Side-chain preferences of a minibinder directed at a Vibrio monooxygenase

A glutamate stood out among the otherwise uncharged residues that the last strand contributed to the binding site of the target, a putative quinol monooxygenase from an unclassified Vibrio. Beside it lay a largely hydrophobic surface formed by strands and helices, against which a 64-residue minibinder was modelled. All structures and binding effects described here were computed, and experiments might show something different.

Target sequence: MANLTILAKIEAKPGQSEFVKQEVLKLVTPSRQDEGCIEYRLQADNNNDGLFVMFEVWQSSEMLKKHMETEHFQAFVKNTEGKIEPLVVNEMTELA

Starting binder sequence: SRREEIEGALSTLRNLFAYMIIILRNEARELVEEGIISEEEGERIIIEAYRGYREAERFLLSLL

The binder met the target through its first helix. Its Tyr19 and Ile22 lay on the hydrophobic surface, while its Asn26 and Arg29 engaged that glutamate, Glu91. Each mutant was made from, and compared with, the best design so far, termed the baseline, and its edits were kept only if it came out ahead.

Mutant I22Y/N26L was predicted to weaken binding severely. In the baseline, binder Ile22 rested against target Leu4, Ile6, Val89, Asn90 and Glu91, and binder Asn26 formed a hydrogen bond to Glu91. The mutant could not be placed reliably on the target. Tyrosine may have been too bulky, and a leucine side chain cannot form hydrogen bonds, but the two effects were not separable.

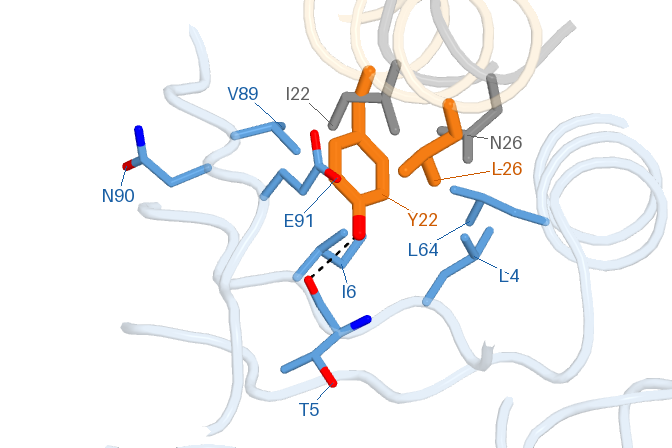
Edits I22Y/N26L, with old side chains in gray, new ones in orange, and target residues including Leu4, Ile6, Val89 and Glu91 in blue. In every panel, a dashed line is a polar contact in that particular model; only those that persist from model to model count as bonds in the text.

I23M/R29D also came out far behind in the prediction. Binder Ile23 had lain against target Leu64 and Lys65, and binder Arg29 had formed a salt bridge with Glu91. No dependable binding arrangement emerged, so repulsion between the new aspartate and Glu91 remained only a plausible explanation.

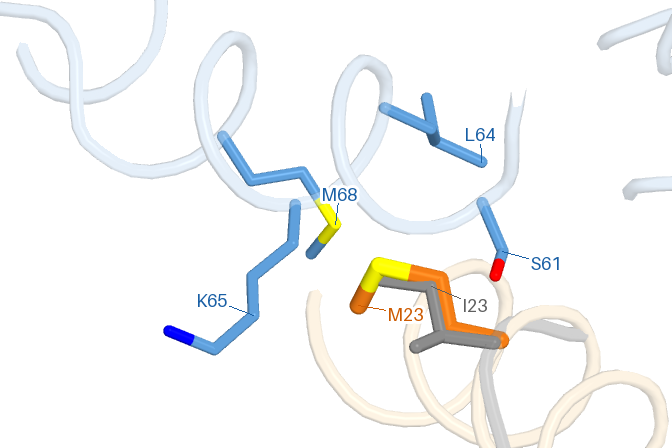
Edit I23M beside target Ser61, Leu64, Lys65 and Met68.

S11H/N15F was predicted to boost binding and became the baseline. The original serine and asparagine had hydrogen-bonded to the target backbone at Gly82 and Leu87, respectively. His11 instead bonded to target Thr80 and the backbone of Val77 and Glu81, and also leaned on Ile84. Phe15 settled among target Phe73, Phe76, Val77, Ile84 and Leu87. Covering this nonpolar patch while adding polar anchors probably outweighed the packing lost between binder Leu16 and Val77.

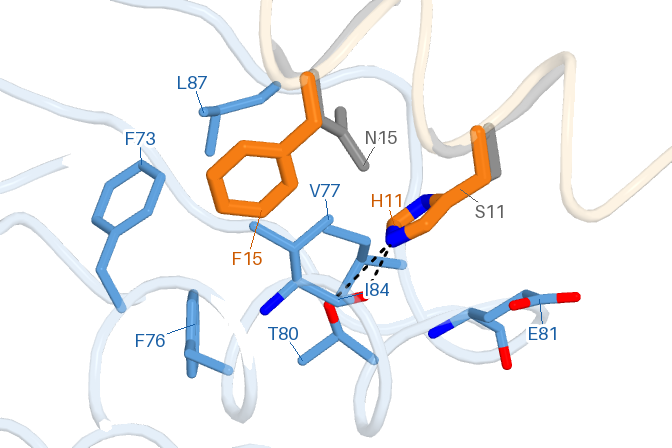
Edits S11H/N15F among target Phe73, Phe76, Val77, Thr80, Glu81, Ile84 and Leu87.

With I22T/R29Y, predicted binding diminished. The smaller, more polar Thr22 still met target Val89 and Glu91 but no longer reached Leu4 or Ile6, and Tyr29 offered no lasting contact in place of the salt bridge. Gains elsewhere, including a hydrogen bond from binder Glu27 to target Ser61, apparently did not compensate.

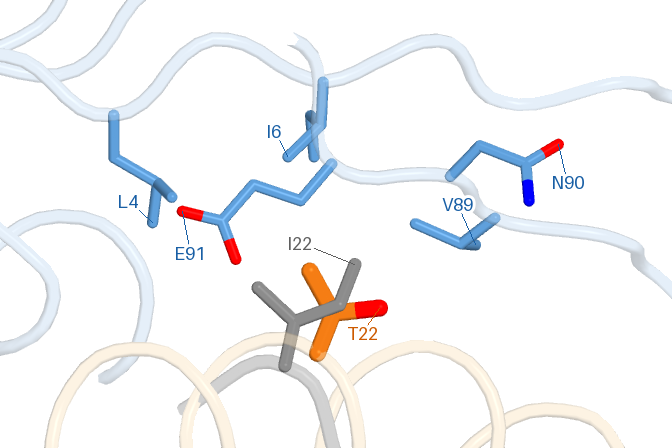
Edit I22T with target Leu4, Ile6, Val89, Asn90 and Glu91.

E27Q/E33P left the prediction essentially unchanged. Neither binder glutamate had a persistent partner in this baseline. Gln27 only brushed target Ser61, and Pro33 stayed clear of the interface. Proline often disrupts helices, but no net cost was evident here.

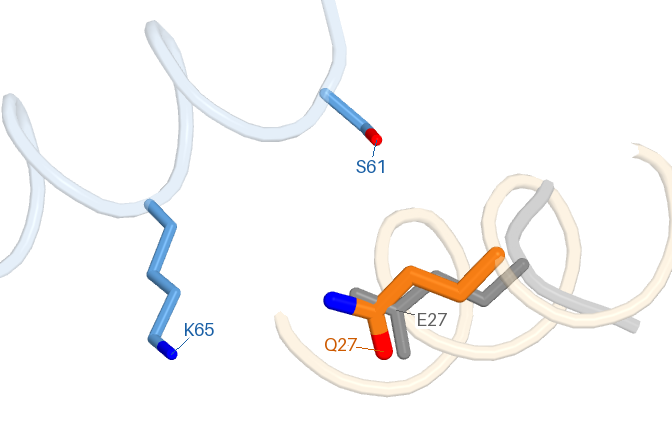
Edit E27Q near target Ser61 and Lys65.

Mutant A18S/E27D likewise came out level with the baseline. Binder Ser18 rested on target Val89 as alanine had, and Asp27 merely grazed Ser61. Both edits were conservative, one keeping a small side chain and the other a negative charge.

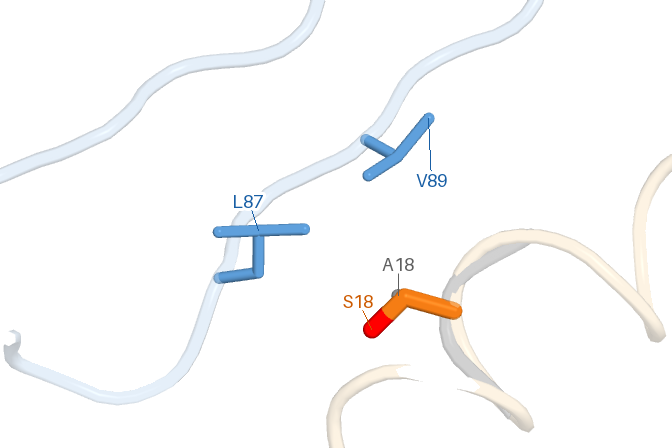
Edit A18S beside target Leu87 and Val89.

H11Y/T12I made no appreciable difference to predicted binding, so His11 was retained. Tyrosine reproduced the histidine's packing and its hydrogen bonds to target Val77, Thr80 and Glu81, suggesting that either polar ring could serve. Binder position 12 made only glancing contact with Val77, whether as threonine or isoleucine.

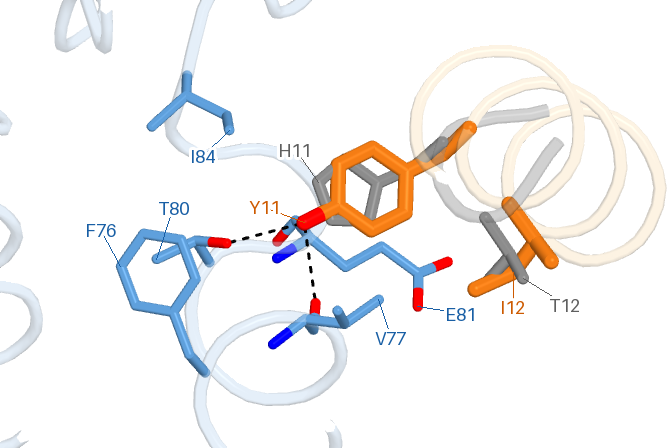
Edits H11Y/T12I with target Phe76, Val77, Thr80, Glu81 and Ile84.

Y19F/I22V/N26H came out ahead in the prediction, and all three edits were carried forward. Phe19 gave up the tyrosine's hydrogen bond to target Glu56 but stayed among Ile6, Leu64, Met68, Phe73, Leu87 and Val89, so the hydroxyl appeared dispensable. Val22 withdrew from target Leu4 and Ile6 and lay along Val89, Asn90 and Glu91, while His26 took over the Leu4 contact and preserved the hydrogen bond to Glu91. Binder Glu27 also engaged target Ser61. The larger residue at 26 may have complemented the smaller one at 22, although no single edit could be credited.

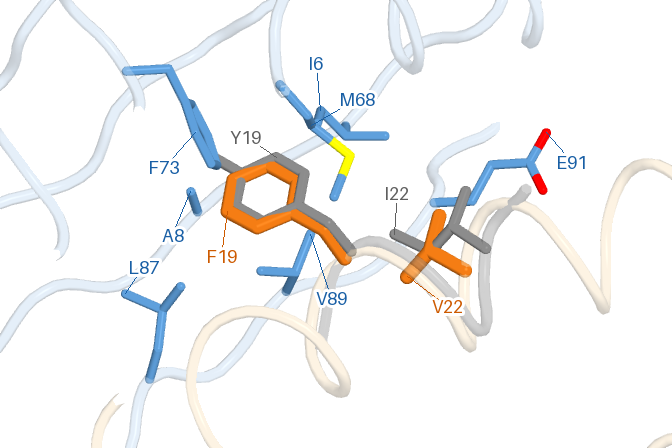
Edits Y19F/I22V with target Ile6, Ala8, Met68, Phe73, Leu87, Val89 and Glu91.

E27I/R29M was predicted to diminish binding. By this stage binder Glu27 had a hydrogen bond to target Ser61 and a salt bridge to Lys65, despite the nearby negative charge of Glu62, and binder Arg29 still paired with Glu91. Neither nonpolar replacement held on to the target. Losing the charge pairs presumably cost more than was gained by relieving any repulsion from Glu62.

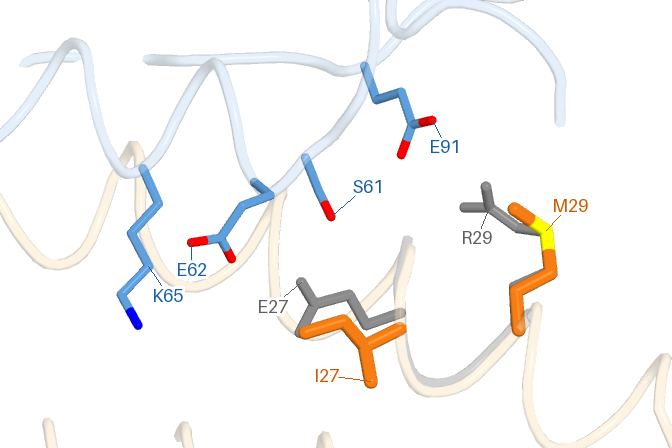
Edits E27I/R29M near target Ser61, Glu62, Lys65 and Glu91.

H11S/V22I, which restored two starting residues, fell behind in the prediction. Ser11 only skimmed target Glu81 and Gly82, forfeiting the histidine's hydrogen bonds and packing. Ile22, though larger than valine, kept Val89 but lost Asn90 and Glu91. Either loss could have contributed.

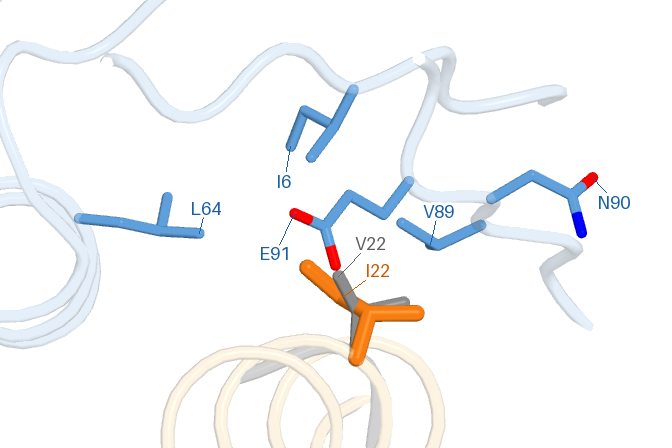
Edit V22I with target Ile6, Leu64, Val89, Asn90 and Glu91.

For E4V/F15A/A18F, predicted binding weakened sharply. Of the hydrophobic cluster around binder Phe15, alanine reached only target Val77. Phe18 made poorer contact with target Leu87 and Val89 than alanine had, as though the ring did not fit, and binder Phe19 parted from Leu64. Binder position 4 remained at the fringe of Glu81. An aromatic ring added one helical turn away evidently did not replace the one removed.

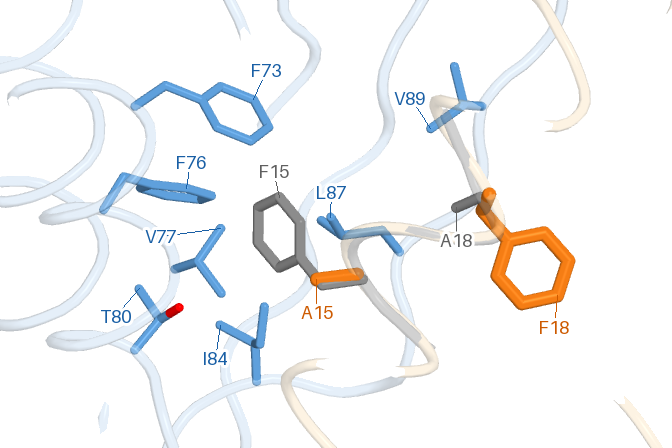
Edits F15A/A18F among target residues including Phe73, Phe76, Val77, Ile84, Leu87 and Val89.

E4V/L16M was predicted to strengthen binding and became the baseline. Binder Leu16 had scarcely reached target Met68 and Phe73, whereas the longer, flexible methionine nestled against both. Val4, like the glutamate before it, hardly met target Glu81. The new packing was the more visible explanation, but removing a negative charge near Glu81 may also have helped.

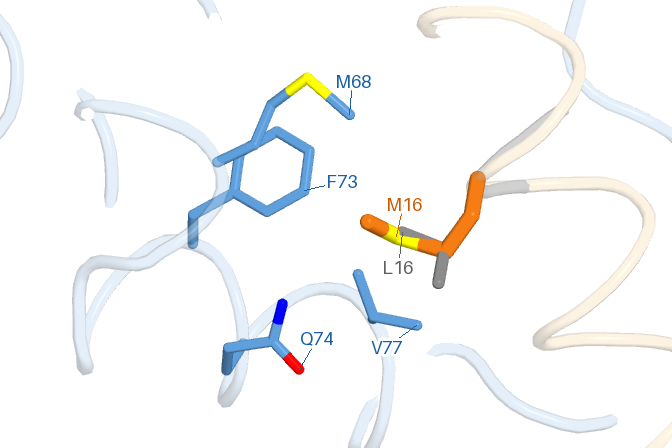
Edit L16M beside target Met68, Phe73, Gln74 and Val77.

Mutant A18P/E27F came out behind in the prediction. Pro18 added target Val89 to the existing Leu87 contact, but Phe27 lost the glutamate's links to Ser61 and Lys65. Neighbouring contacts shifted too, with binder Phe19 exchanging target Leu64 for Ala8. The lost polar interactions, or distortion from a proline in the binding stretch of the helix, could account for the result.

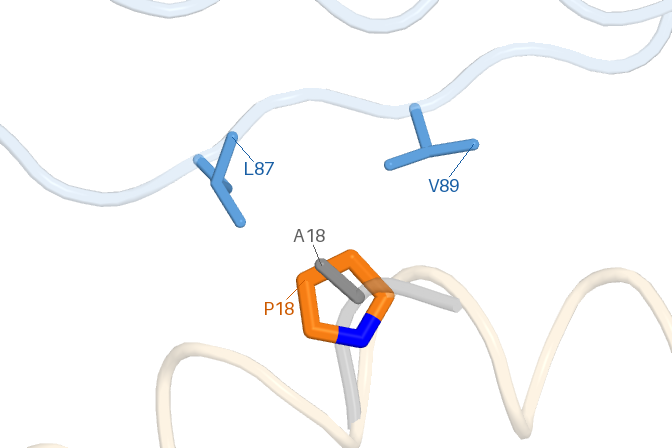
Edit A18P next to target Leu87 and Val89.

R44E/Y50E was predicted to boost binding, and both edits were kept. These positions lay on the binder's second helix and had no sustained contact with the target before or after. The edits made the binder more negative, but the contacts did not explain the gain.

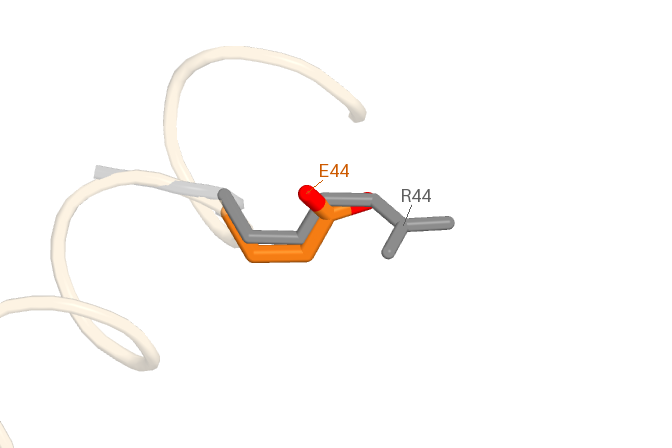
Edit R44E, with no target residue close enough to be drawn.

M16A/E27I was predicted to diminish binding greatly. Ala16 lost target Phe73 and barely reached Met68, while Ile27 retained only a faint touch on Ser61, without the hydrogen bond or the Lys65 salt bridge. The simultaneous loss of nonpolar packing and polar anchoring probably explained the size of the drop.

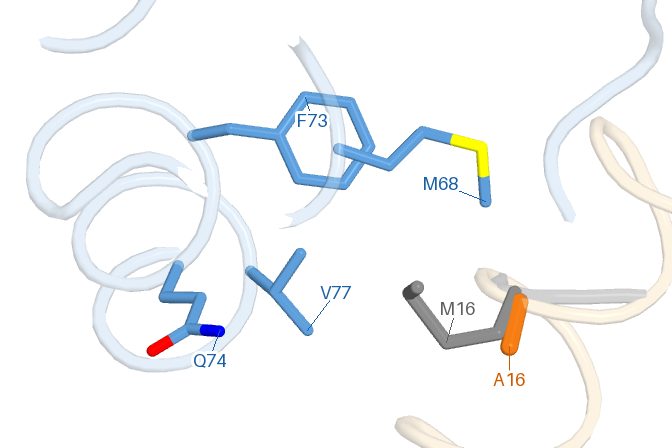
Edit M16A with target Met68, Phe73, Gln74 and Val77.

After A18V/F19L, predicted binding was about the same, and the baseline stood. Val18 gained contact with target Val89. Leu19 kept Met68, Phe73, Leu87 and Val89 but fell short of Ile6 and Leu64, and binder Val22 lost Glu91. The changes may have offset one another, and an aromatic ring at 19 was not essential in this pairing.

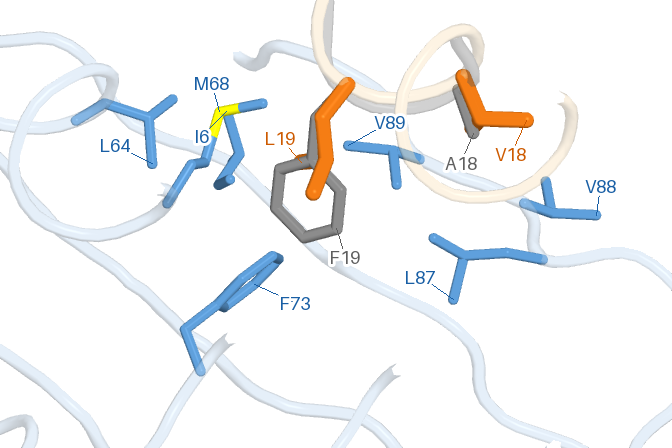
Edits A18V/F19L among target residues including Ile6, Leu64, Met68, Phe73, Leu87 and Val89.

M16L/I23Y/E27Q finished far behind the baseline in the prediction. Leu16 only grazed the surface that methionine had covered, Tyr23 traded target Leu64 for Ser61, and Gln27 kept the Ser61 hydrogen bond but lacked the charge to pair with Lys65. Binder His26 also switched its hydrogen bond from Glu91 to Ser61. The bulky tyrosine may have displaced this part of the helix, although its effect was not isolated.

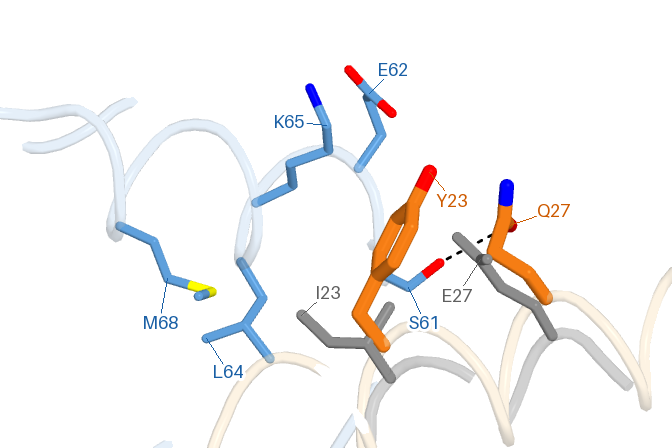
Edits I23Y/E27Q near target Ser61, Glu62, Leu64, Lys65 and Met68.

I6V/G42A came out ahead in the prediction and was adopted. Neither binder position 6, on the first helix, nor 42, on the second, engaged the target consistently in either form, so the contacts offered no explanation. Alanine favors helices more than glycine does, which may have steadied the fold.

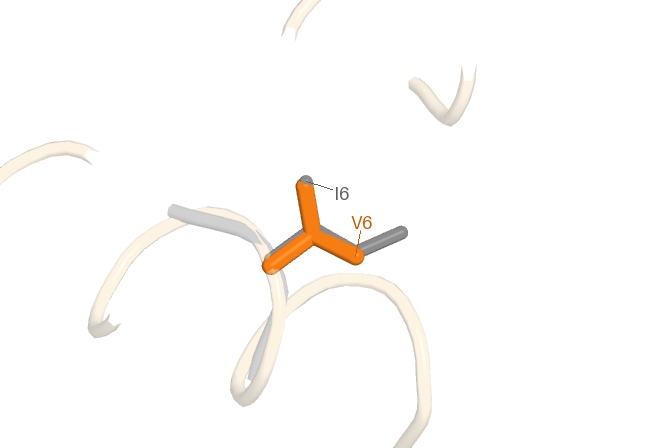
Edit I6V, with no target residue near enough to appear.

This last mutant was the best design overall, and was predicted to bind far more strongly than the starting binder. It carried E4V/I6V/S11H/N15F/L16M/Y19F/I22V/N26H/G42A/R44E/Y50E, and its interface was modelled with confidence.

Final binder sequence: SRRVEVEGALHTLRFMFAFMIVILRHEARELVEEGIISEEEAEEIIIEAERGYREAERFLLSLL

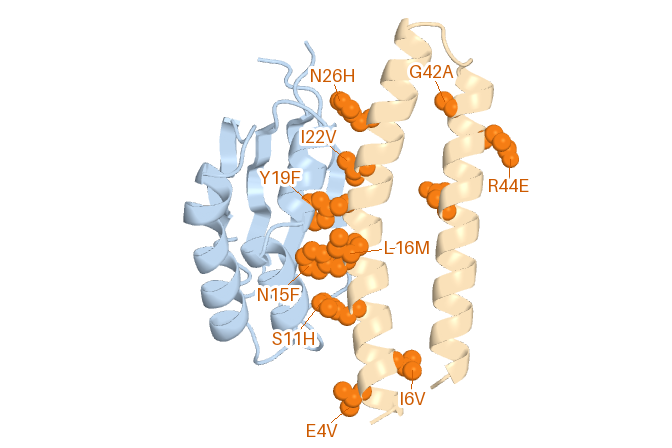
The final complex, with the target in pale blue, the binder in pale orange, and side chains that differ from the start as orange spheres.

Taken together, the predictions favored a helix with a hydrophobic center and polar anchors on either side, although every preference was inferred from combined edits. The center was best served by binder Phe15 in the cluster around target Phe73, Phe76 and Ile84, Met16 against Met68 and Phe73, and a large nonpolar residue at 19, either phenylalanine or, alongside Val18, leucine. Small side chains suited binder position 18, valine suited 22 over target Val89, and isoleucine at 23 covered Leu64 and Lys65.

On one flank, the predictions favored a hydrogen-bonding ring, histidine or tyrosine, at binder position 11 beside target Thr80. On the other, they favored binder His26 and Arg29 facing target Glu91, and binder Glu27 facing Ser61 and Lys65. The features to avoid, judging by the mutants that fell behind, were truncation at 11, 15 or 16, aromatic bulk at 18, 22 or 23, proline at 18, loss of the positive charge at 29, and loss of the negative charge at 27 once its salt bridge had formed.